Redesigning a minibinder against Shewanella sigma-24, step by step

The binder covers a patch on RNA polymerase subunit sigma-24 from Shewanella, a member of the protein family that directs RNA polymerase to promoters. The sequence used may be only one domain of it. The patch is built from target helices. F120, L123, Y139, L170 and I174 give it a greasy centre, and D118, E142, R167, K171, E175 and E177 put charge around it.

Target sequence: MQQAQIELWVLETQAGSQQSFSALCHHFYPSAIGFAVKVAGDVNLAEDAVQEALLKLSRTIHKIQDPATINAWVFKLVRWQVLDLIKQQKHYQNIENIEVVAPISNDSDEVNANNSTDGFKALLAQIPLVEGQVLYLFYLQEFSITDIARILEVPIGTVKSRLFRARKMLKQQIEQEN

The binder is a 78-residue minibinder. In its starting form, helix 1 lays L6 on L123 and K10 and V13 on I174, while K14 and K17 form salt bridges with E177 and E175. Helix 3 supplies L64, L67, F68, Y70, I71 and L72.

Starting binder: SKMTLLEKSKKFVKEAKKKGLDEKEFKKKFKAFLKEVFKEEKREKGEEISEASLKAQNEKNEKLAKLFTYILFGEPVD

Predicted complex (target, then binder):
Amino acid sequence: MQQAQIELWVLETQAGSQQSFSALCHHFYPSAIGFAVKVAGDVNLAEDAVQEALLKLSRTIHKIQDPATINAWVFKLVRWQVLDLIKQQKHYQNIENIEVVAPISNDSDEVNANNSTDGFKALLAQIPLVEGQVLYLFYLQEFSITDIARILEVPIGTVKSRLFRARKMLKQQIEQEN
Amino acid sequence: SKMTLLEKSKKFVKEAKKKGLDEKEFKKKFKAFLKEVFKEEKREKGEEISEASLKAQNEKNEKLAKLFTYILFGEPVD
């Protein structure tokens, strides 16, 4: 999908086009789900978070001054909604539930099976979610380091160190004999 | 029986290391490898390969090749 087309959809949505907003949502949904899973560790929560993020986008898209920022804006909203839902989920479990959290695991699931990155989601699942997030954003979604820092709300140096550690972990996994 | 794409890719990486491929050679040959895997999967299913599906697969393969090249040869980003 060309960036110019996405930016046009932003401008058309700001002018009231529901068709262009629907196109934006359709465009972002698969990549937003992939990211949300890397934030949440849970596909069902990720789907709920993305739906809420897109609803919030509809109410806030008029605030976007530069349509070129739409991609980072959406991913930042997605991250915020994931974190909000995680907070709600922990409230239901217990007021003080520090060490008795359900096992982190898994998995996985059926995210879009025809996605070219699907064959390597198992590889990314072998490293902590935080490092997987930066690889997802940097290599699969092609965000700049500056945009990643903005999406994740961390210093640029933290993004760089996470990419370095993620690479090291994955290199060990790819080169591991068995 | 049938190897996954990840398993085939790990095997390719091991052979590439034995041959001493540099970053440019690795990326080029790995993309060609991914294209052949796609063609082989289509042949095994008895499906034809359209120009549009090959173009879409090449775009996916570029992203995968960038990821593997970064993992094996990348320097810390500035």

Structures and binding outcomes here are all computed, the latter from a model's view of the interface, and nothing has been measured. Each step edits the current lead, and its edits are kept only if the prediction improves.

Step 1. The edit is L64E + E75L. On the binder's helix 3, L64 packs against the target's F120; E75, in the C-terminal loop, has no steady contact. Relative to the starting design, the pair is predicted to be beneficial for binding, so both edits carry forward. E64 still packs on F120, and its side chain now hydrogen-bonds to the backbone of G119 and F120, despite sitting near the like-charged D118. L75 touches nothing steadily. A plausible reason is that glutamate can satisfy exposed backbone polar groups where leucine cannot.

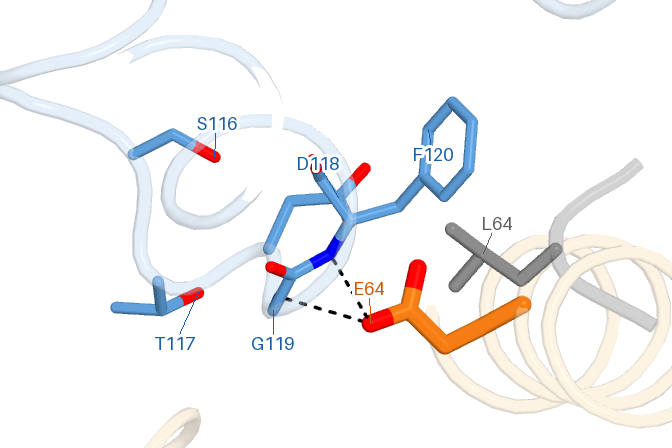
Close-up of L64E, with the old side chain gray, the new one orange and target residues S116, T117, D118, G119 and F120 blue. Here and below, any dashes link polar atoms that lie close in one sampled model; the text counts only contacts that most of the models share.

Step 2. The edit is L6Y + K10F, both on helix 1. L6 packs on the target's A122 and L123; K10 packs on I174, and its side chain hydrogen-bonds to the backbone of Q173. This one is flagged as a possible affinity loss, and a large one, so the current lead stays. The model finds no reliable placement for the variant, so its contacts can't be read. Perhaps two bulky rings crowd this side of the interface.

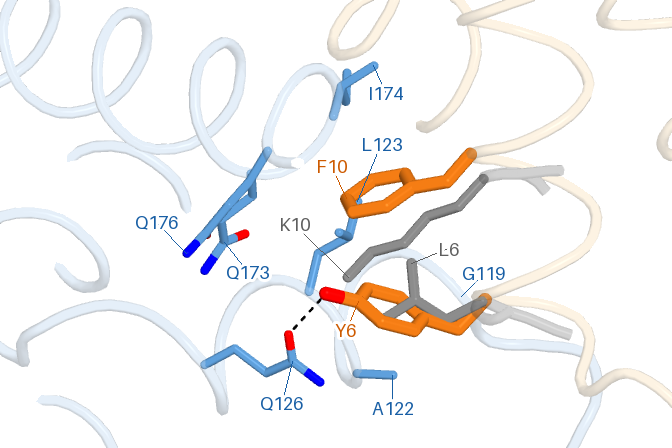
Close-up of L6Y + K10F with target residues G119, A122, L123, Q126, Q173, I174 and Q176.

Step 3. The edit is K27F + Y70D. K27, on helix 2, has no steady contact. Y70, on helix 3, packs on the target's Y139, and its backbone hydrogen-bonds to R167. The change seems to help binding, by the model's estimate, and both edits join the current lead. D70 keeps those contacts and adds a salt bridge with R167 and a side-chain hydrogen bond to Y139. F27 still touches nothing. Opposite charge facing R167 is the likely reason, though the pair was not separated.

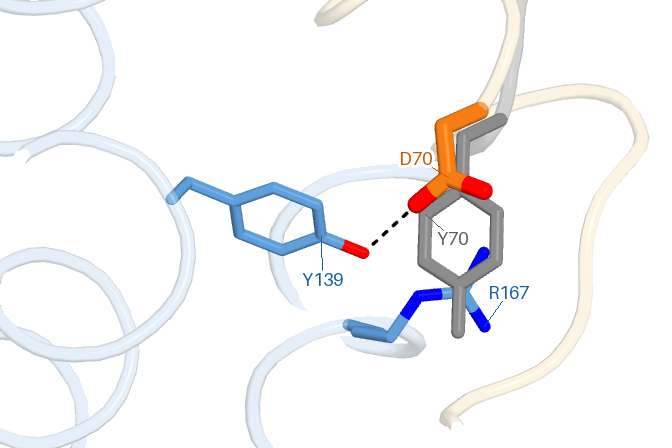
Close-up of Y70D with target residues Y139 and R167.

Step 4. The edit is L5Y + L6N, at the start of helix 1. L5 packs on the target's G119, and L6 on A122 and L123. The modelled complex suggests that the pair loosens binding severely compared with the current lead, which is left unchanged. Y5 stays on G119, but N6 makes only marginal contact with L123 and Q126. Polar asparagine is probably a poor match for this nonpolar spot, although the share owed to L5Y is unknown.

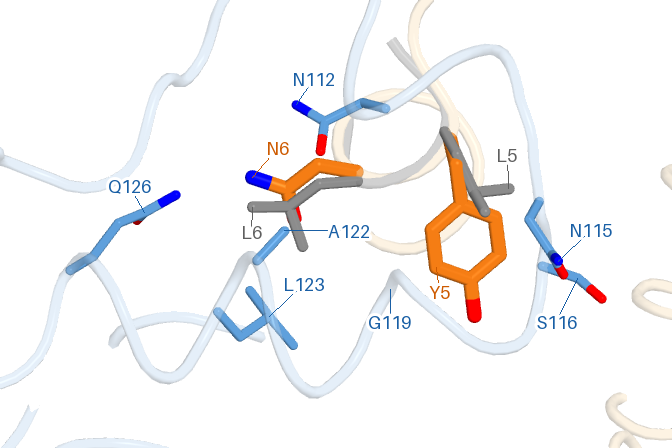
Close-up of L5Y + L6N with target residues N112, N115, S116, G119, A122, L123 and Q126.

Step 5. The edit is K60R + F68H, both on helix 3. K60 packs on the target's N115, while F68 packs on G119, F120 and I174. Introducing the pair is predicted to lower affinity for the target by a wide margin, and neither edit is kept. The binder shifts in its pose. H68 holds on to I174 alone, R60 merely grazes D118, and E64 loses its hydrogen bonds to the backbone of G119 and F120. Histidine, more polar than phenylalanine, may be less at home on this greasy surface.

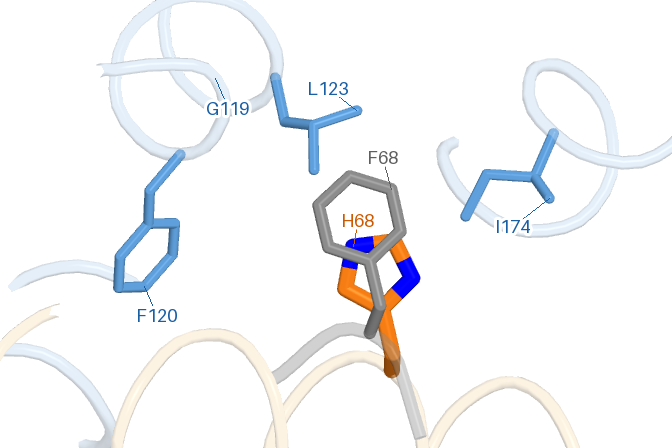
Close-up of F68H with target residues G119, F120, L123 and I174.

Step 6. The edit is L5R + L67V. L5 packs on the target's G119; L67, on helix 3, packs on F120 and Y139. Relative to the current lead, the pair is likely neutral for binding, and the lead stands. R5 gains a salt bridge with D118, yet no benefit shows in the prediction. V67 keeps both of leucine's contacts, as a somewhat smaller nonpolar side chain plausibly could.

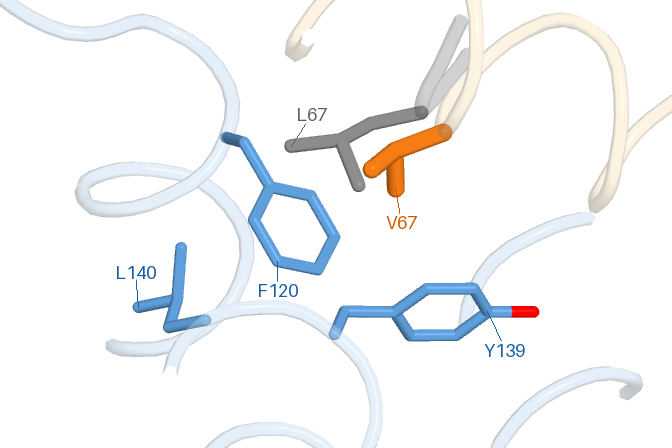
Close-up of L67V with target residues F120, Y139 and L140.

Step 7. The edit is F68A + D78E. F68 packs on the target's G119, F120 and I174, and D78, the last residue, only brushes K160. The model flags this as a possible no-op for affinity, so the current lead is retained. A68 keeps just F120, and E78 brushes K160 as before. Meanwhile the binder's L6 and S9 come to pack on F120, and K10 gains a side-chain hydrogen bond to the backbone of Q176. These new contacts may make up for the lost ring.

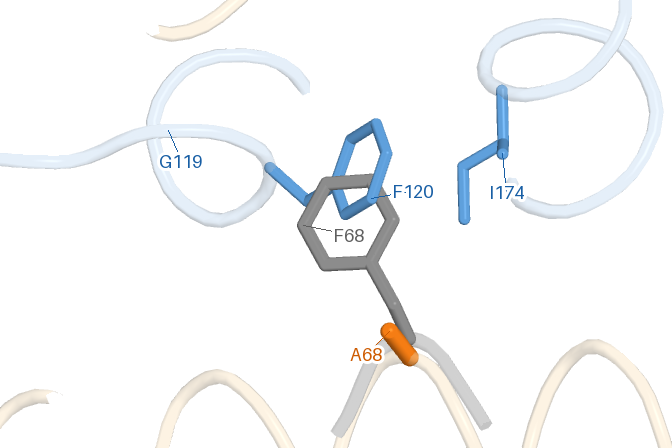
Close-up of F68A with target residues G119, F120 and I174.

Step 8. The edit is K18E + L67R. K18, on helix 1, has no steady contact, and L67 packs on the target's F120 and Y139. The pair seems to help binding in the prediction, and both edits are carried forward. R67 keeps both packing contacts and adds a side-chain hydrogen bond to the backbone of Y139; E18 remains without a contact. Arginine's long side chain can probably do both jobs at once, but K18E was not tested apart from it.

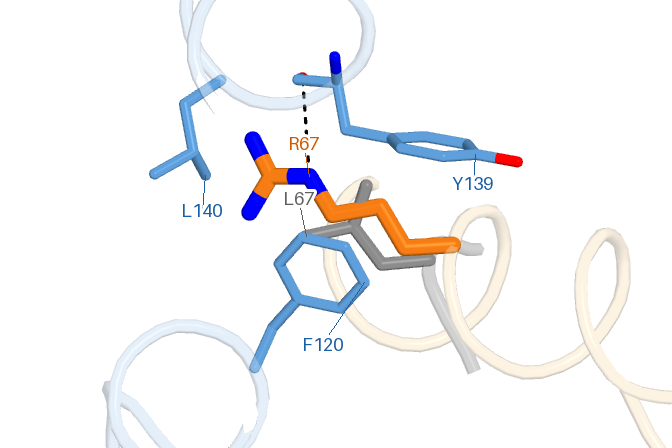
Close-up of L67R with target residues F120, Y139 and L140.

Step 9. The edit is Q57N + E64L, both on helix 3. Q57 lightly touches the target's T117. E64 packs on G119 and F120 and hydrogen-bonds to their backbone. The modelled complex suggests that the pair loosens binding relative to the current lead, plainly though not drastically, and it is dropped. L64 packs on F120 but cannot replace the hydrogen bonds, which is the likely reason. N57 has no steady contact, and F68 also comes away from F120.

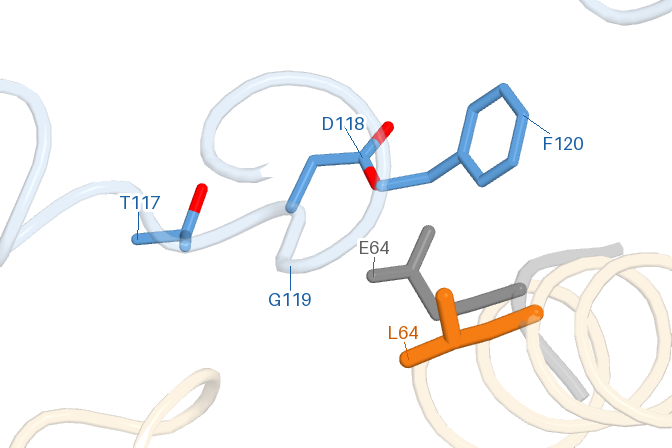
Close-up of E64L with target residues T117, D118, G119 and F120.

Step 10. The edit is L6I + I71E. L6 packs on the target's A122 and L123. I71, on helix 3, sits among Y139, R167, L170, K171 and I174. Introducing the pair is predicted to lower affinity sharply, so the current lead remains. No trustworthy pose emerges, leaving the new contacts unknown. A negative charge placed among Y139, L170 and I174 is a likely problem; the effect of L6I can't be told apart.

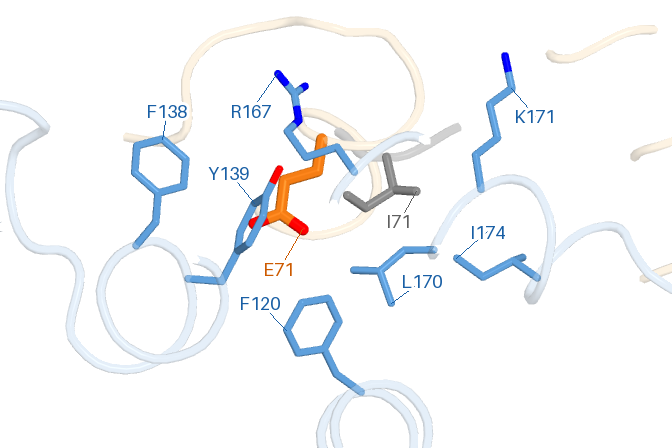
Close-up of I71E, the variant laid onto the earlier design's pose, with target residues F120, F138, Y139, R167, L170, K171 and I174.

Step 11. The edit is I71Y + L72G, neighbours on helix 3. I71 has the contacts just described, and L72 packs on the target's I174 and E175. Relative to the current lead, the pair is likely to be strongly detrimental to binding, and it is not adopted. Again the model cannot place the variant with confidence. Glycine has no side chain with which to replace leucine's packing, which may be part of the reason.

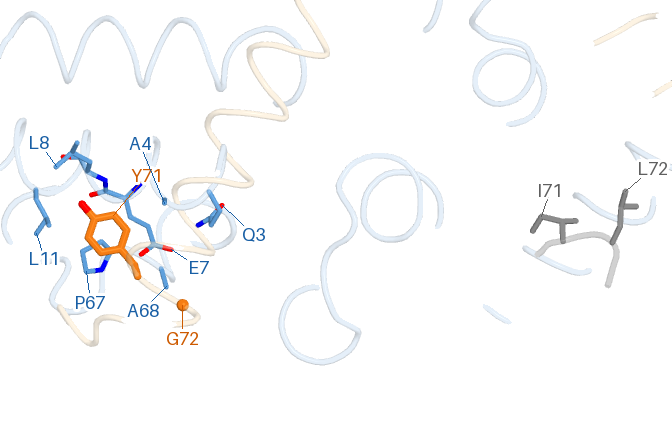
Close-up of I71Y + L72G, the variant laid onto the earlier design's pose, with target residues Q3, A4, E7, L8, L11, P67 and A68.

Step 12. The edit is E64M + F68H. E64 packs on the target's G119 and F120 and hydrogen-bonds to their backbone; F68 packs on G119, F120 and I174. The flag here is a possible affinity loss, again large, and the current lead holds. The pose shifts, with M64 left on G119 and H68 on I174. Both side chains lose F120, and methionine cannot supply glutamate's hydrogen bonds, so either edit could contribute.

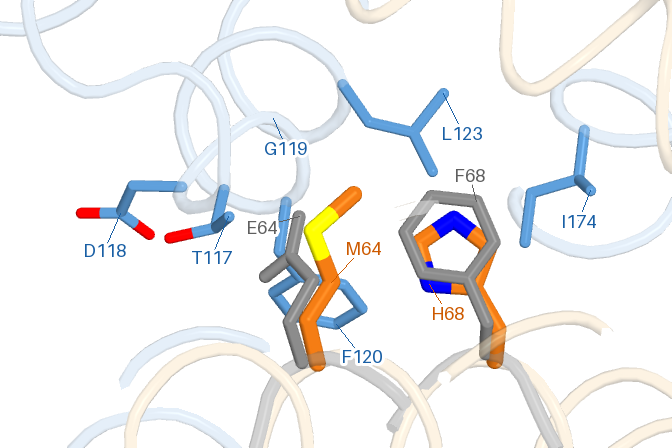
Close-up of E64M + F68H with target residues T117, D118, G119, F120, L123 and I174.

Step 13. The edit is E64Y + F68L, at the same two positions and starting from the same contacts. By the model's estimate it seems not to matter for binding, and the current lead is unchanged. Y64 packs on the target's G119 and F120, while L68 keeps only I174. K10 trades its hydrogen bond to the backbone of Q173 for one to Q126. Tyrosine's broad ring may partly stand in for the lost glutamate contacts.

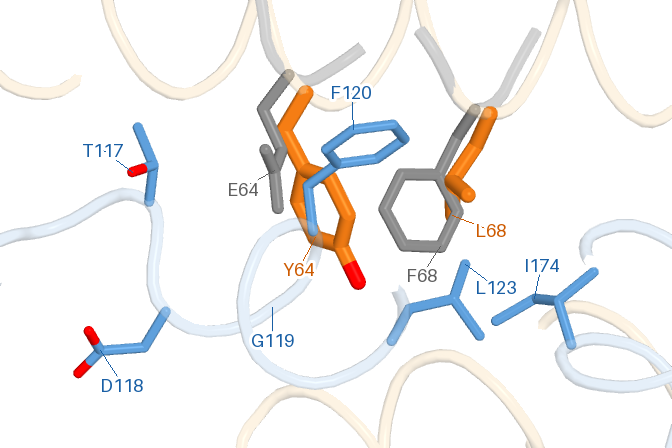
Close-up of E64Y + F68L with target residues T117, D118, G119, F120, L123 and I174.

Step 14. The edit is L6A + E62Y. L6 packs on the target's A122 and L123; E62, on helix 3, has no steady contact. The modelled complex suggests that the pair tightens binding relative to the current lead, and both edits are taken up. A6 still packs on L123, and Y62 touches nothing steadily. K10 now packs on L123 too, and its side chain hydrogen-bonds to N178 and the backbone of Q176. The smaller alanine may leave room for K10, though E62Y came along with it.

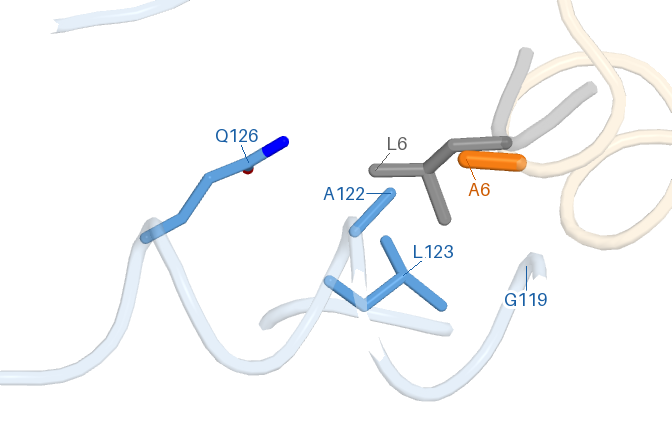
Close-up of L6A with target residues G119, A122, L123 and Q126.

Step 15. The edit is E23A + F68Y. E23, on helix 2, has no steady contact, and F68 packs on the target's F120, L123 and I174. Introducing the pair is predicted to lower affinity greatly, so it is not kept. Y68 holds L123 and I174 and even gains a side-chain hydrogen bond to the backbone of F120. L5, however, loses S116, D118 and G119. These contacts don't fully explain so large a drop.

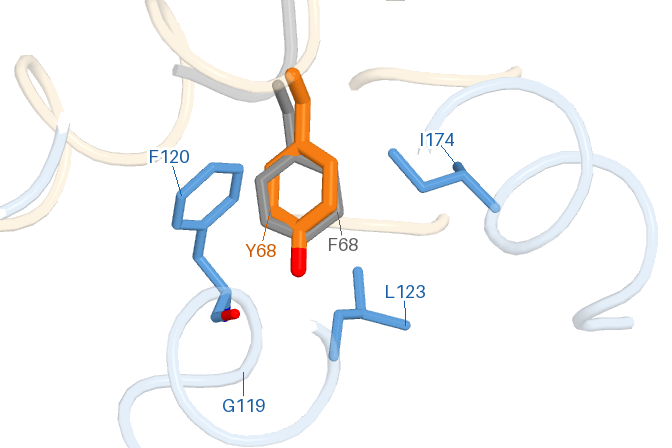
Close-up of F68Y with target residues G119, F120, L123 and I174.

The best design overall is therefore the lead from step 14, carrying L6A, K18E, K27F, E62Y, L64E, L67R, Y70D and E75L. It is predicted to bind far better than the starting design.

Final binder: SKMTLAEKSKKFVKEAKEKGLDEKEFFKKFKAFLKEVFKEEKREKGEEISEASLKAQNEKNYKEAKRFTDILFGLPVD

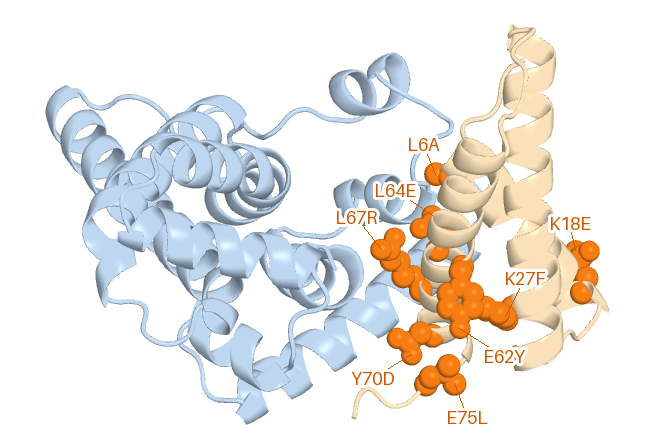
The whole final complex, with the target pale blue, the binder pale orange and the side chains that differ from the start shown as orange spheres.

What this target wants from a binder, as far as the predictions go, is a greasy core with well-placed polar groups around it. At the core, I71 and L72 face the target's Y139, L170 and I174, and the edits tried there, glutamate or tyrosine at 71 and glycine at 72, all sit in failed pairs. Position 68 favors a nonpolar side chain: histidine and tyrosine appear only in large predicted losses, while alanine and leucine come out about even with phenylalanine. Position 6 seems to prefer something small and nonpolar, since alanine came with a gain, and tyrosine, asparagine and isoleucine with large losses.

Around that core, the predictions favor glutamate at 64 to bond with the backbone of G119 and F120; leucine fares worse there, though tyrosine may be tolerated. Arginine at 67 suits F120 and Y139, and aspartate at 70 suits R167. K10 reaches the backbone near the end of the target's last helix, while K14 and K17 pair with E177 and E175, but those two lysines were never varied. Nearly all of this rests on paired edits, so each preference is a lead to test singly, not a settled rule.